# Nanobody mutations at the surface of a DUF4440 protein

Target, a DUF4440 domain-containing protein from Actinomycetes: MTTDIERLRRSFEQAELNADTGALQTLLADDFRSIGDQGYLLSKAQWIGKFADFAYLSLDSSDVEVCGYEHAAIVRYVQHSRSTWRGQRMAATTRVSQTWVEQAGGWRLAGIQFSTLDPAEVAG

Starting nanobody: QVQLQESGGGLVQAGGSLRLSCAASGTSISRNNMGWYRQAPGKQREWVAGISREGFTSYADFVKGRFTISRDNAKNTVFLQMNSLKPEDTAVYYCNRLPTPYDLGLGPWGKGTQVTVSS

The predicted pose of the binder on its target:
Amino acid sequence: MTTDIERLRRSFEQAELNADTGALQTLLADDFRSIGDQGYLLSKAQWIGKFADFAYLSLDSSDVEVCGYEHAAIVRYVQHSRSTWRGQRMAATTRVSQTWVEQAGGWRLAGIQFSTLDPAEVAG
Amino acid sequence: QVQLQESGGGLVQAGGSLRLSCAASGTSISRNNMGWYRQAPGKQREWVAGISREGFTSYADFVKGRFTISRDNAKNTVFLQMNSLKPEDTAVYYCNRLPTPYDLGLGPWGKGTQVTVSS
Repeated sequence: MTTDIERLRRSFEQAELNADTGALQTLLADDFRSIGDQGYLLSKAQWIGKFADFAYLSLDSSDVEVCGYEHAAIVRYVQHSRSTWRGQRMAATTRVSQTWVEQAGGWRLAGIQFSTLDPAEVAG
Repeated sequence: QVQLQESGGGLVQAGGSLRLSCAASGTSISRNNMGWYRQAPGKQREWVAGISREGFTSYADFVKGRFTISRDNAKNTVFLQMNSLKPEDTAVYYCNRLPTPYDLGLGPWGKGTQVTVSS
């Protein structure tokens, strides 16, 4: 269970890094929602569609935890991201929580939420 | 409540300069990537310039070399220095945050500040 979910987390990360929208279509649940650190809610279509304007330059994840349940898993980690929006460089360090659910045909990412970290908290 | 107040617009001759200001309240701009946008009558609002929290700047091609974005986090204010203005720059100018990979929505818009460039 935990090894499979860790593999799925890494597959999701690689899909984002490569802007692999086909892989994201498979990994995300149909009712997937994200919550950004400013509180905005995105649908699956919006999340995947963002790669028309965004590109990740790097995604560095650490402190990964996987908490497994019978048909669900919660993944938490810290991620430092570097990205561009229409050429505008930006960076963020966030605490991330993912909710994976087991459906017919396999595990799907149902939700992801981000909270911005203070640099002092990350360094500690 | 978050409020954005744009100012510094006006009527100017082609070739002239203006400096726009955007004062924020109810939020700290230091935690946000900020940008300027503009909207001419009958057109869609378009991004003009951006500045990241780290201070990296970028500009739309149609203004590159003429405009400079800056920020003063202590004053909670973003600026747009506009030089070599052209009639095509006539629009209402707005500030807002930039989209991020996790938050595509923008905050509430202010009233904007009108820039009119006469030929």

The site spans the target's Gly36–Tyr40 turn, a largely aromatic patch around its Phe54, Trp85 and Phe114, and its Gln88–Ala92 strand. The binder's CDR3 loop covers the turn and the patch, while CDR2 lies against the strand. Numbering is sequential along each chain and follows no antibody scheme. All structures and binding effects here are predictions, not experimental measurements.

## Trial 1: Pro99Leu/Tyr102Gln/Asp103Thr

In CDR3, Pro99 touches target Phe54 and Trp85. Tyr102 meets target Ala92, Thr94 and Phe114 and hydrogen-bonds to Ser81, while Asp103 bonds to the turn's backbone.

The variant comes out far behind the start in the prediction. The pose shifts, Gln102 keeps only Phe114 of its former partners, and Thr103 lacks the backbone bonds. Weaker CDR3 anchoring is a likely cause.

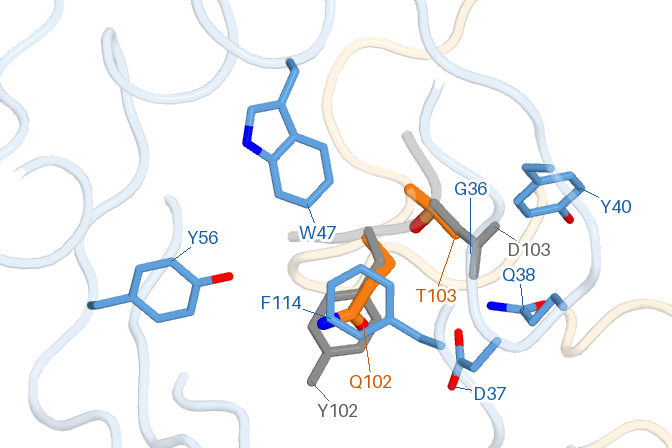
Tyr102Gln/Asp103Thr near target Gly36, Tyr40 and Phe114, with old side chains gray, new ones orange and target residues blue. Throughout, dashed lines are the polar contacts of just the one model drawn; the text counts only contacts that most of the models share.

## Trial 2: Arg53Ile

Arg53 in CDR2 only grazes target Ala91 and Thr116.

The mutation comes out ahead in the prediction and is carried forward. Ile53 rests against target Ala91, and binder Arg31 gains target Thr116 and Leu117, although Tyr102 loses its bond to target Ser81. A compact hydrophobic side chain probably suits alanine's methyl group better than a long, charged one.

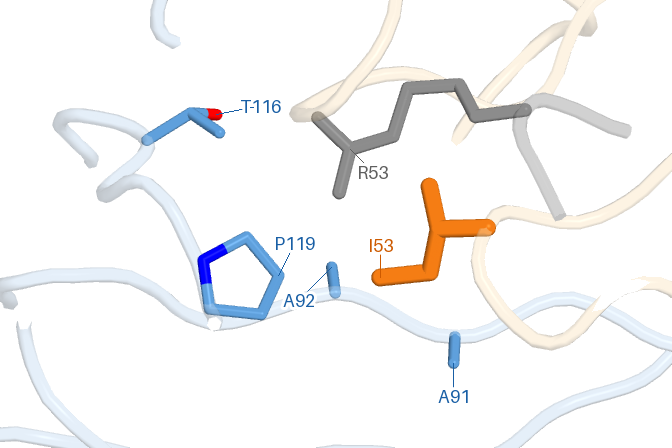
Arg53Ile beside target Ala91, Ala92 and Thr116.

## Trial 3: Ser52Gln/Glu54Gln/Phe56Tyr/Leu98Met

Binder Ser52 and Leu98 touch target Met90, Glu54 forms a salt bridge with target Arg82, and Phe56 makes a backbone hydrogen bond to target Gln88.

The prediction puts this set far behind the best design so far. The pose moves, and both the bridge and that bond disappear, suggesting that CDR2 loses its alignment with the strand.

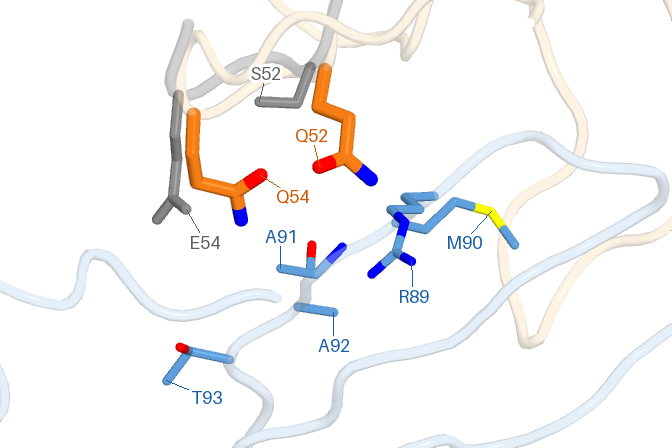
Glu54Gln/Ser52Gln near target Met90 and Ala91, with the old binder laid onto the new pose.

## Trial 4: Arg31Lys/Gly50Ala/Tyr102Glu/Asp103Glu

Arg31 in CDR1 lies against target Thr116–Asp118, and Gly50 skims target Gln88. Tyr102 contacts target Gly36, Trp47 and Phe114, while Asp103 holds the turn.

This variant falls far behind in the prediction. Both glutamates form hydrogen bonds, but Lys31 loses arginine's contacts and CDR2 loosens. Burying a charge beside target Phe114 may cost more than the bonds repay.

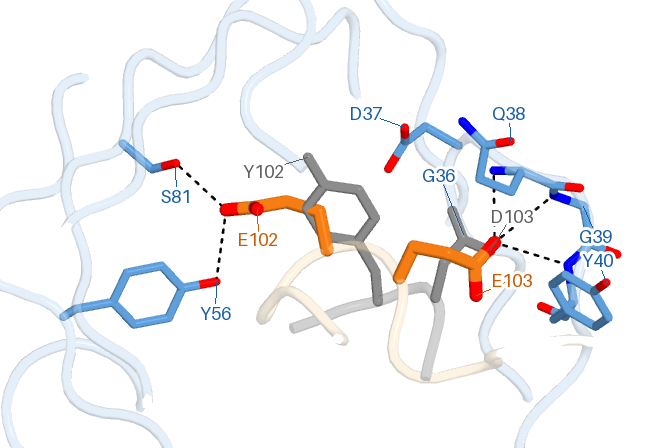
Tyr102Glu/Asp103Glu with target Gly36–Tyr40, Tyr56 and Ser81.

## Trial 5: Asn32Tyr/Ile51Ser/Ile53Phe/Pro99Trp

Binder Asn32 has no steady partner, and Ile51 brushes target Gln88. Ile53 touches target Ala91, and Pro99 meets target Phe54 and Trp85.

Together the mutations come out far behind in the prediction. Trp99 adds target Lys50 and Met90, but the pose shifts and binder Phe53 and Arg31 lose contacts. The added bulk may displace the binder.

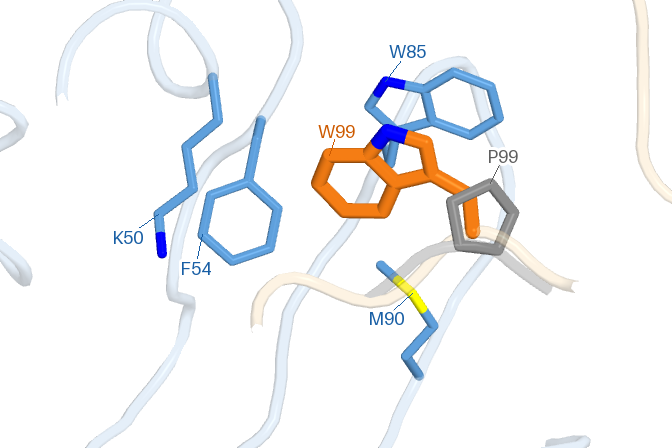
Pro99Trp among target Lys50, Phe54, Trp85 and Met90.

## Trial 6: Leu98Phe/Pro99Tyr/Tyr102Val/Gly105Val

Within CDR3, Leu98 contacts target Gln88 and Met90, Pro99 and Tyr102 cover the aromatic patch, and Gly105 grazes target Tyr40.

In the prediction, the set lands far behind. Tyr99 leaves target Phe54 and Trp85 for Gln38, Val102 loses target Gly36, and binder Trp47 parts from target Trp85. Poorer coverage of the patch may be responsible.

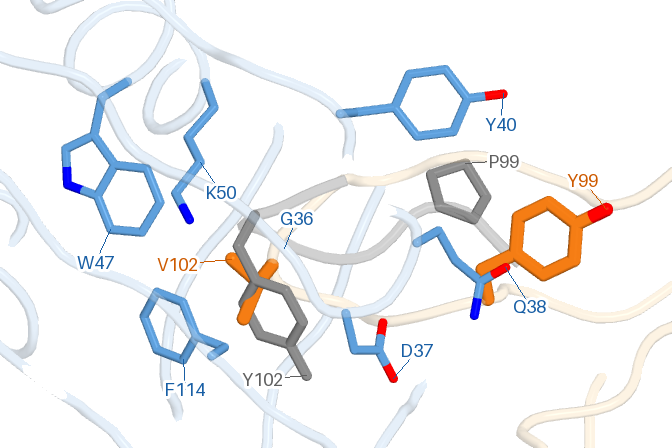
Tyr102Val/Pro99Tyr near target Gln38, Trp47 and Phe114.

## Trial 7: Asn32Tyr

Asn32 in CDR1 makes no lasting target contact.

Tyrosine comes out behind in the prediction. It reaches target Gln38, but neighboring Arg31 loses target Thr116–Asp118. That loss apparently outweighs the gains here and in CDR3.

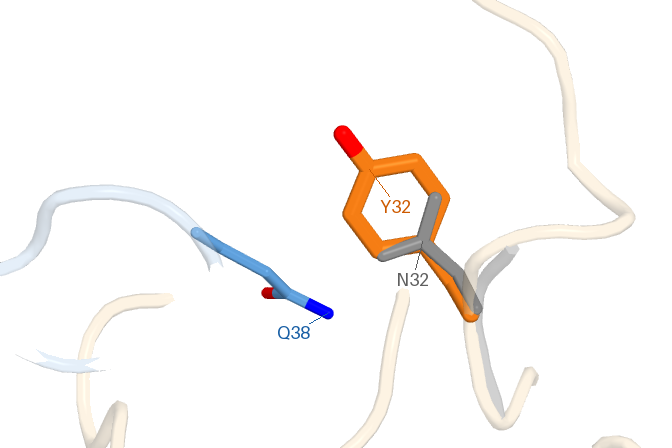
Asn32Tyr beside target Gln38, with the old binder superimposed on the new pose.

## Trial 8: Arg31Asn/Ser58Ala/Tyr102Phe/Leu106Pro

Binder Arg31 touches target Thr116–Asp118, and Ser58 hydrogen-bonds to target Gln88. Tyr102 meets target Gly36, Trp47 and Phe114, while Leu106 skims target Tyr40.

The combination moves ahead in the prediction, becoming the best design so far. Phe102 adds target Asp37, Ala92 and Thr94, Pro106 gains a backbone bond to target Tyr40, and binder Arg97 forms a salt bridge with target Asp37. Ala58 keeps its backbone bond, and Asn31 retains only target Asp118. Removing the hydroxyl may seat the ring better, and proline may steady the loop, but neither effect is isolated.

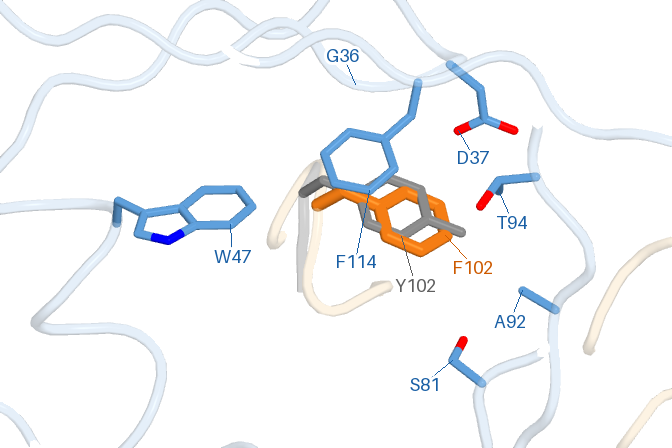
Tyr102Phe among target Trp47, Ala92, Thr94 and Phe114.

## Trial 9: Pro101Leu

Pro101 in CDR3 rests on target Phe54 and Tyr56, with a backbone hydrogen bond to target Lys50.

The prediction places leucine behind. It touches the same residues but loses the bond, and Phe102 loses target Asp37 and Trp47. Proline's rigid backbone probably helps position the loop.

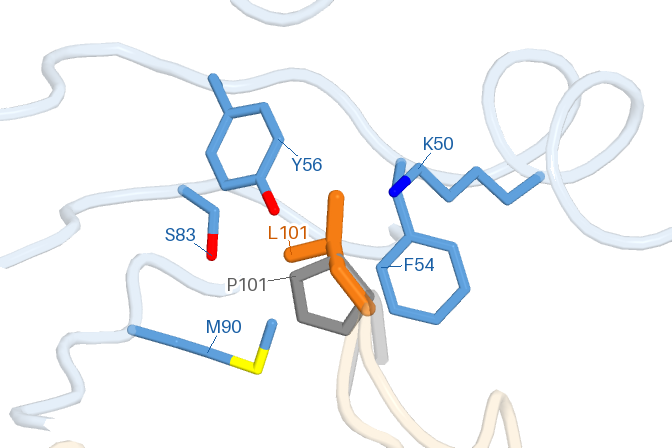
Pro101Leu beside target Lys50, Phe54 and Tyr56.

## Trial 10: Pro101Gln/Phe102Gly/Leu104Phe

Binder Pro101 and Phe102 occupy the aromatic patch, and Leu104 contacts target Leu42, Lys50 and Phe54.

This variant comes out behind in the prediction. Gln101 keeps the backbone bond and reaches target Phe114, but Gly102 makes only glancing contact and Phe104 has no steady partner. Lost hydrophobic packing is the likely cost.

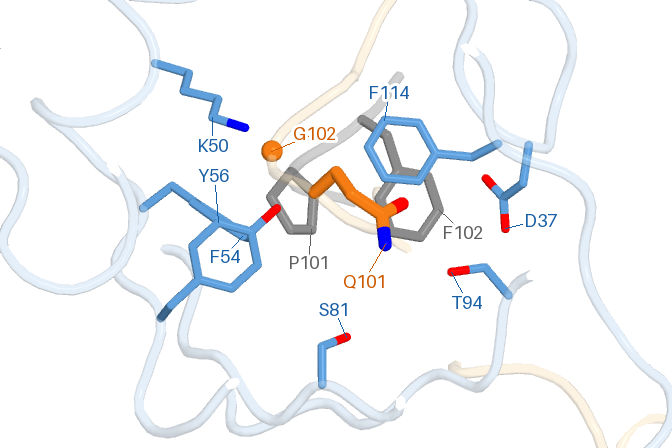
Pro101Gln/Phe102Gly near target Lys50, Phe54 and Phe114.

## Trial 11: Asn31Arg/Asp103Asn/Gly105Asp

Binder Asn31 touches target Asp118, and Gly105 brushes target Tyr40. Asp103 bonds to the backbone of target Asp37, Gln38 and Tyr40, despite Asp37's like charge.

The set finishes behind in the prediction. Arg31 gains a salt bridge to target Asp118 and Asn103 bonds to target Asp37, but the bonds from position 103 to the turn's backbone vanish. A carboxylate accepting backbone hydrogen bonds may be worth the nearby repulsion.

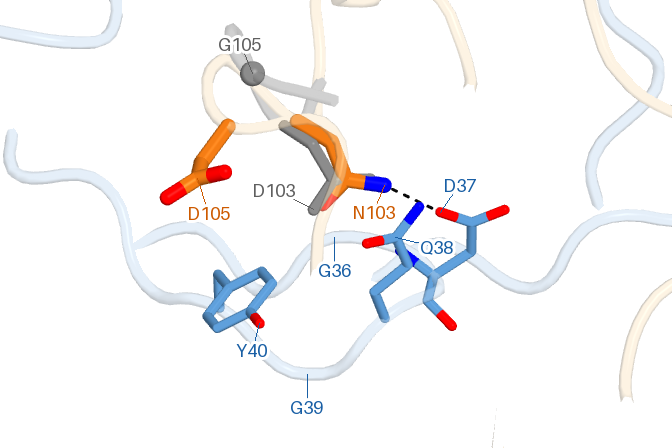
Asp103Asn/Gly105Asp at target Gly36–Tyr40.

## Trial 12: Asn33Met/Phe102Leu/Asp103Asn

Asn33 in CDR1 touches target Met90 and bonds to the backbone of target Ala91. Binder Phe102 sits in the patch, and Asp103 grips the turn.

These mutations come out far behind in the prediction. No reliable pose emerges, so contacts cannot explain the result.

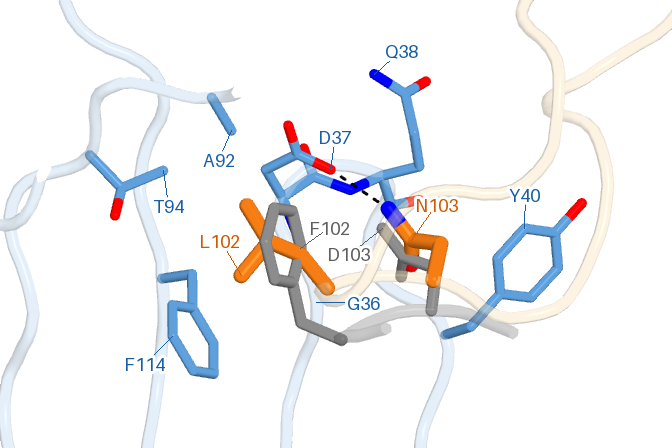
Phe102Leu/Asp103Asn with target Asp37, Tyr40 and Phe114.

## Trial 13: Asn32Tyr

Binder Asn32, now next to Asn31, still lacks a steady partner.

The mutation comes out about level in the prediction and is not kept. Tyr32 touches target Thr116 without disturbing other contacts. Unlike in trial 7, there are no Arg31 contacts to lose, which may explain the difference.

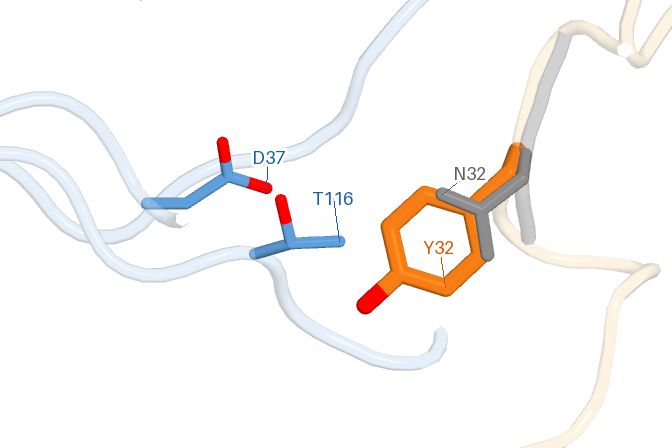
Asn32Tyr near target Asp37 and Thr116.

## Trial 14: Ser28Thr/Thr100Ser/Gly105Glu

Ser28 in CDR1 has no stable contact. In CDR3, Thr100 grazes target Phe54 and Gly105 skims target Tyr40.

The prediction puts this set ahead, and it is carried forward. Glu105 lies against target Tyr40 and makes a backbone bond to target Gln38, while Asn31 bonds to the backbone of target Leu117. Thr28 and Ser100 engage little, making Glu105 the likeliest contributor, though it is never tested alone.

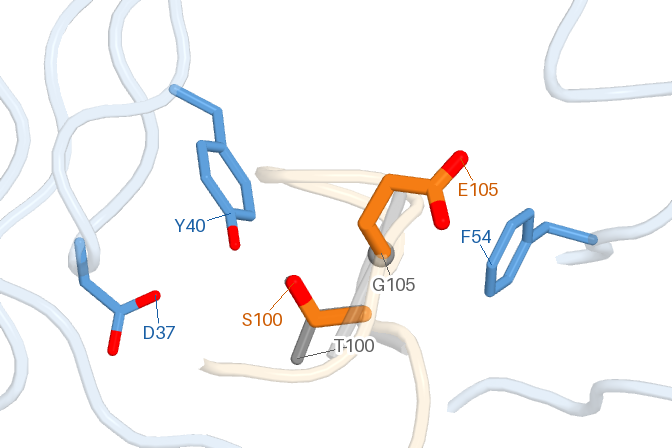
Gly105Glu/Thr100Ser near target Asp37, Tyr40 and Phe54.

## Trial 15: Ile51Thr/Arg97Tyr/Asp103Arg/Leu104Val

Binder Ile51 brushes target Gln88, Arg97 pairs with target Asp37, Asp103 holds the turn, and Leu104 touches target Leu42, Lys50 and Phe54.

The variant drops far behind in the prediction. Arg103 takes over the salt bridge but lacks the backbone bonds, and Val104 reaches only target Leu42. Charge pairing apparently cannot offset these losses.

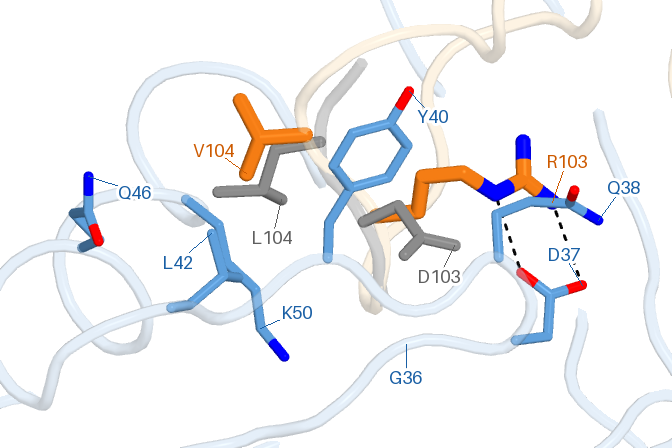
Asp103Arg/Leu104Val near target Asp37, Tyr40, Leu42 and Lys50.

## The final design and what the target wants

The overall best carries Ser28Thr/Arg31Asn/Arg53Ile/Ser58Ala/Thr100Ser/Tyr102Phe/Gly105Glu/Leu106Pro. It comes out far ahead of the start in the prediction, with a confidently modelled interface.

Final sequence: QVQLQESGGGLVQAGGSLRLSCAASGTTISNNNMGWYRQAPGKQREWVAGISIEGFTAYADFVKGRFTISRDNAKNTVFLQMNSLKPEDTAVYYCNRLPSPFDLEPGPWGKGTQVTVSS

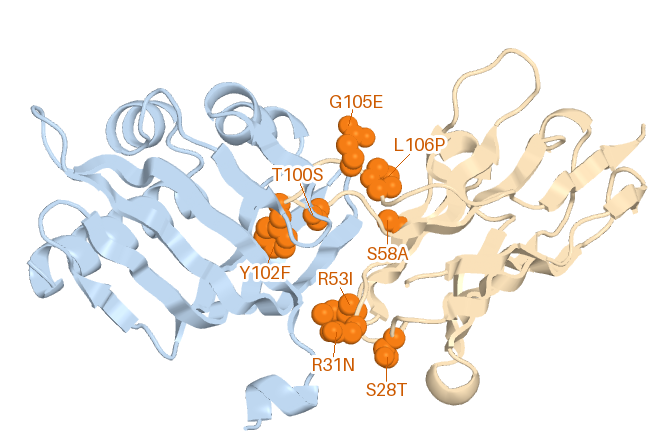
The final complex, with the target pale blue, the binder pale orange and side chains that differ from the start as orange spheres.

The predictions favor a CDR3 that combines hydrophobic packing with backbone hydrogen bonds. Binder Pro99, Pro101, Phe102 and Leu104 cover the aromatic patch. At the turn, binder Asp103 supplies a short carboxylate, Glu105 and Pro106 add backbone bonds, and Arg97 pairs with target Asp37.

Along the target strand, they favor a compact hydrophobic residue at binder position 53, an acid at 54 facing target Arg82, and preserved hydrogen bonds from binder Asn33, Phe56 and Ala58.

The predictions argue against enlarging binder position 99, replacing Pro101, removing the ring at 102, or exchanging Asp103, even to relieve charge repulsion. Of these preferences, only those at 53 and 101 rest on single mutations; the others are inferred from combined changes and modelled contacts.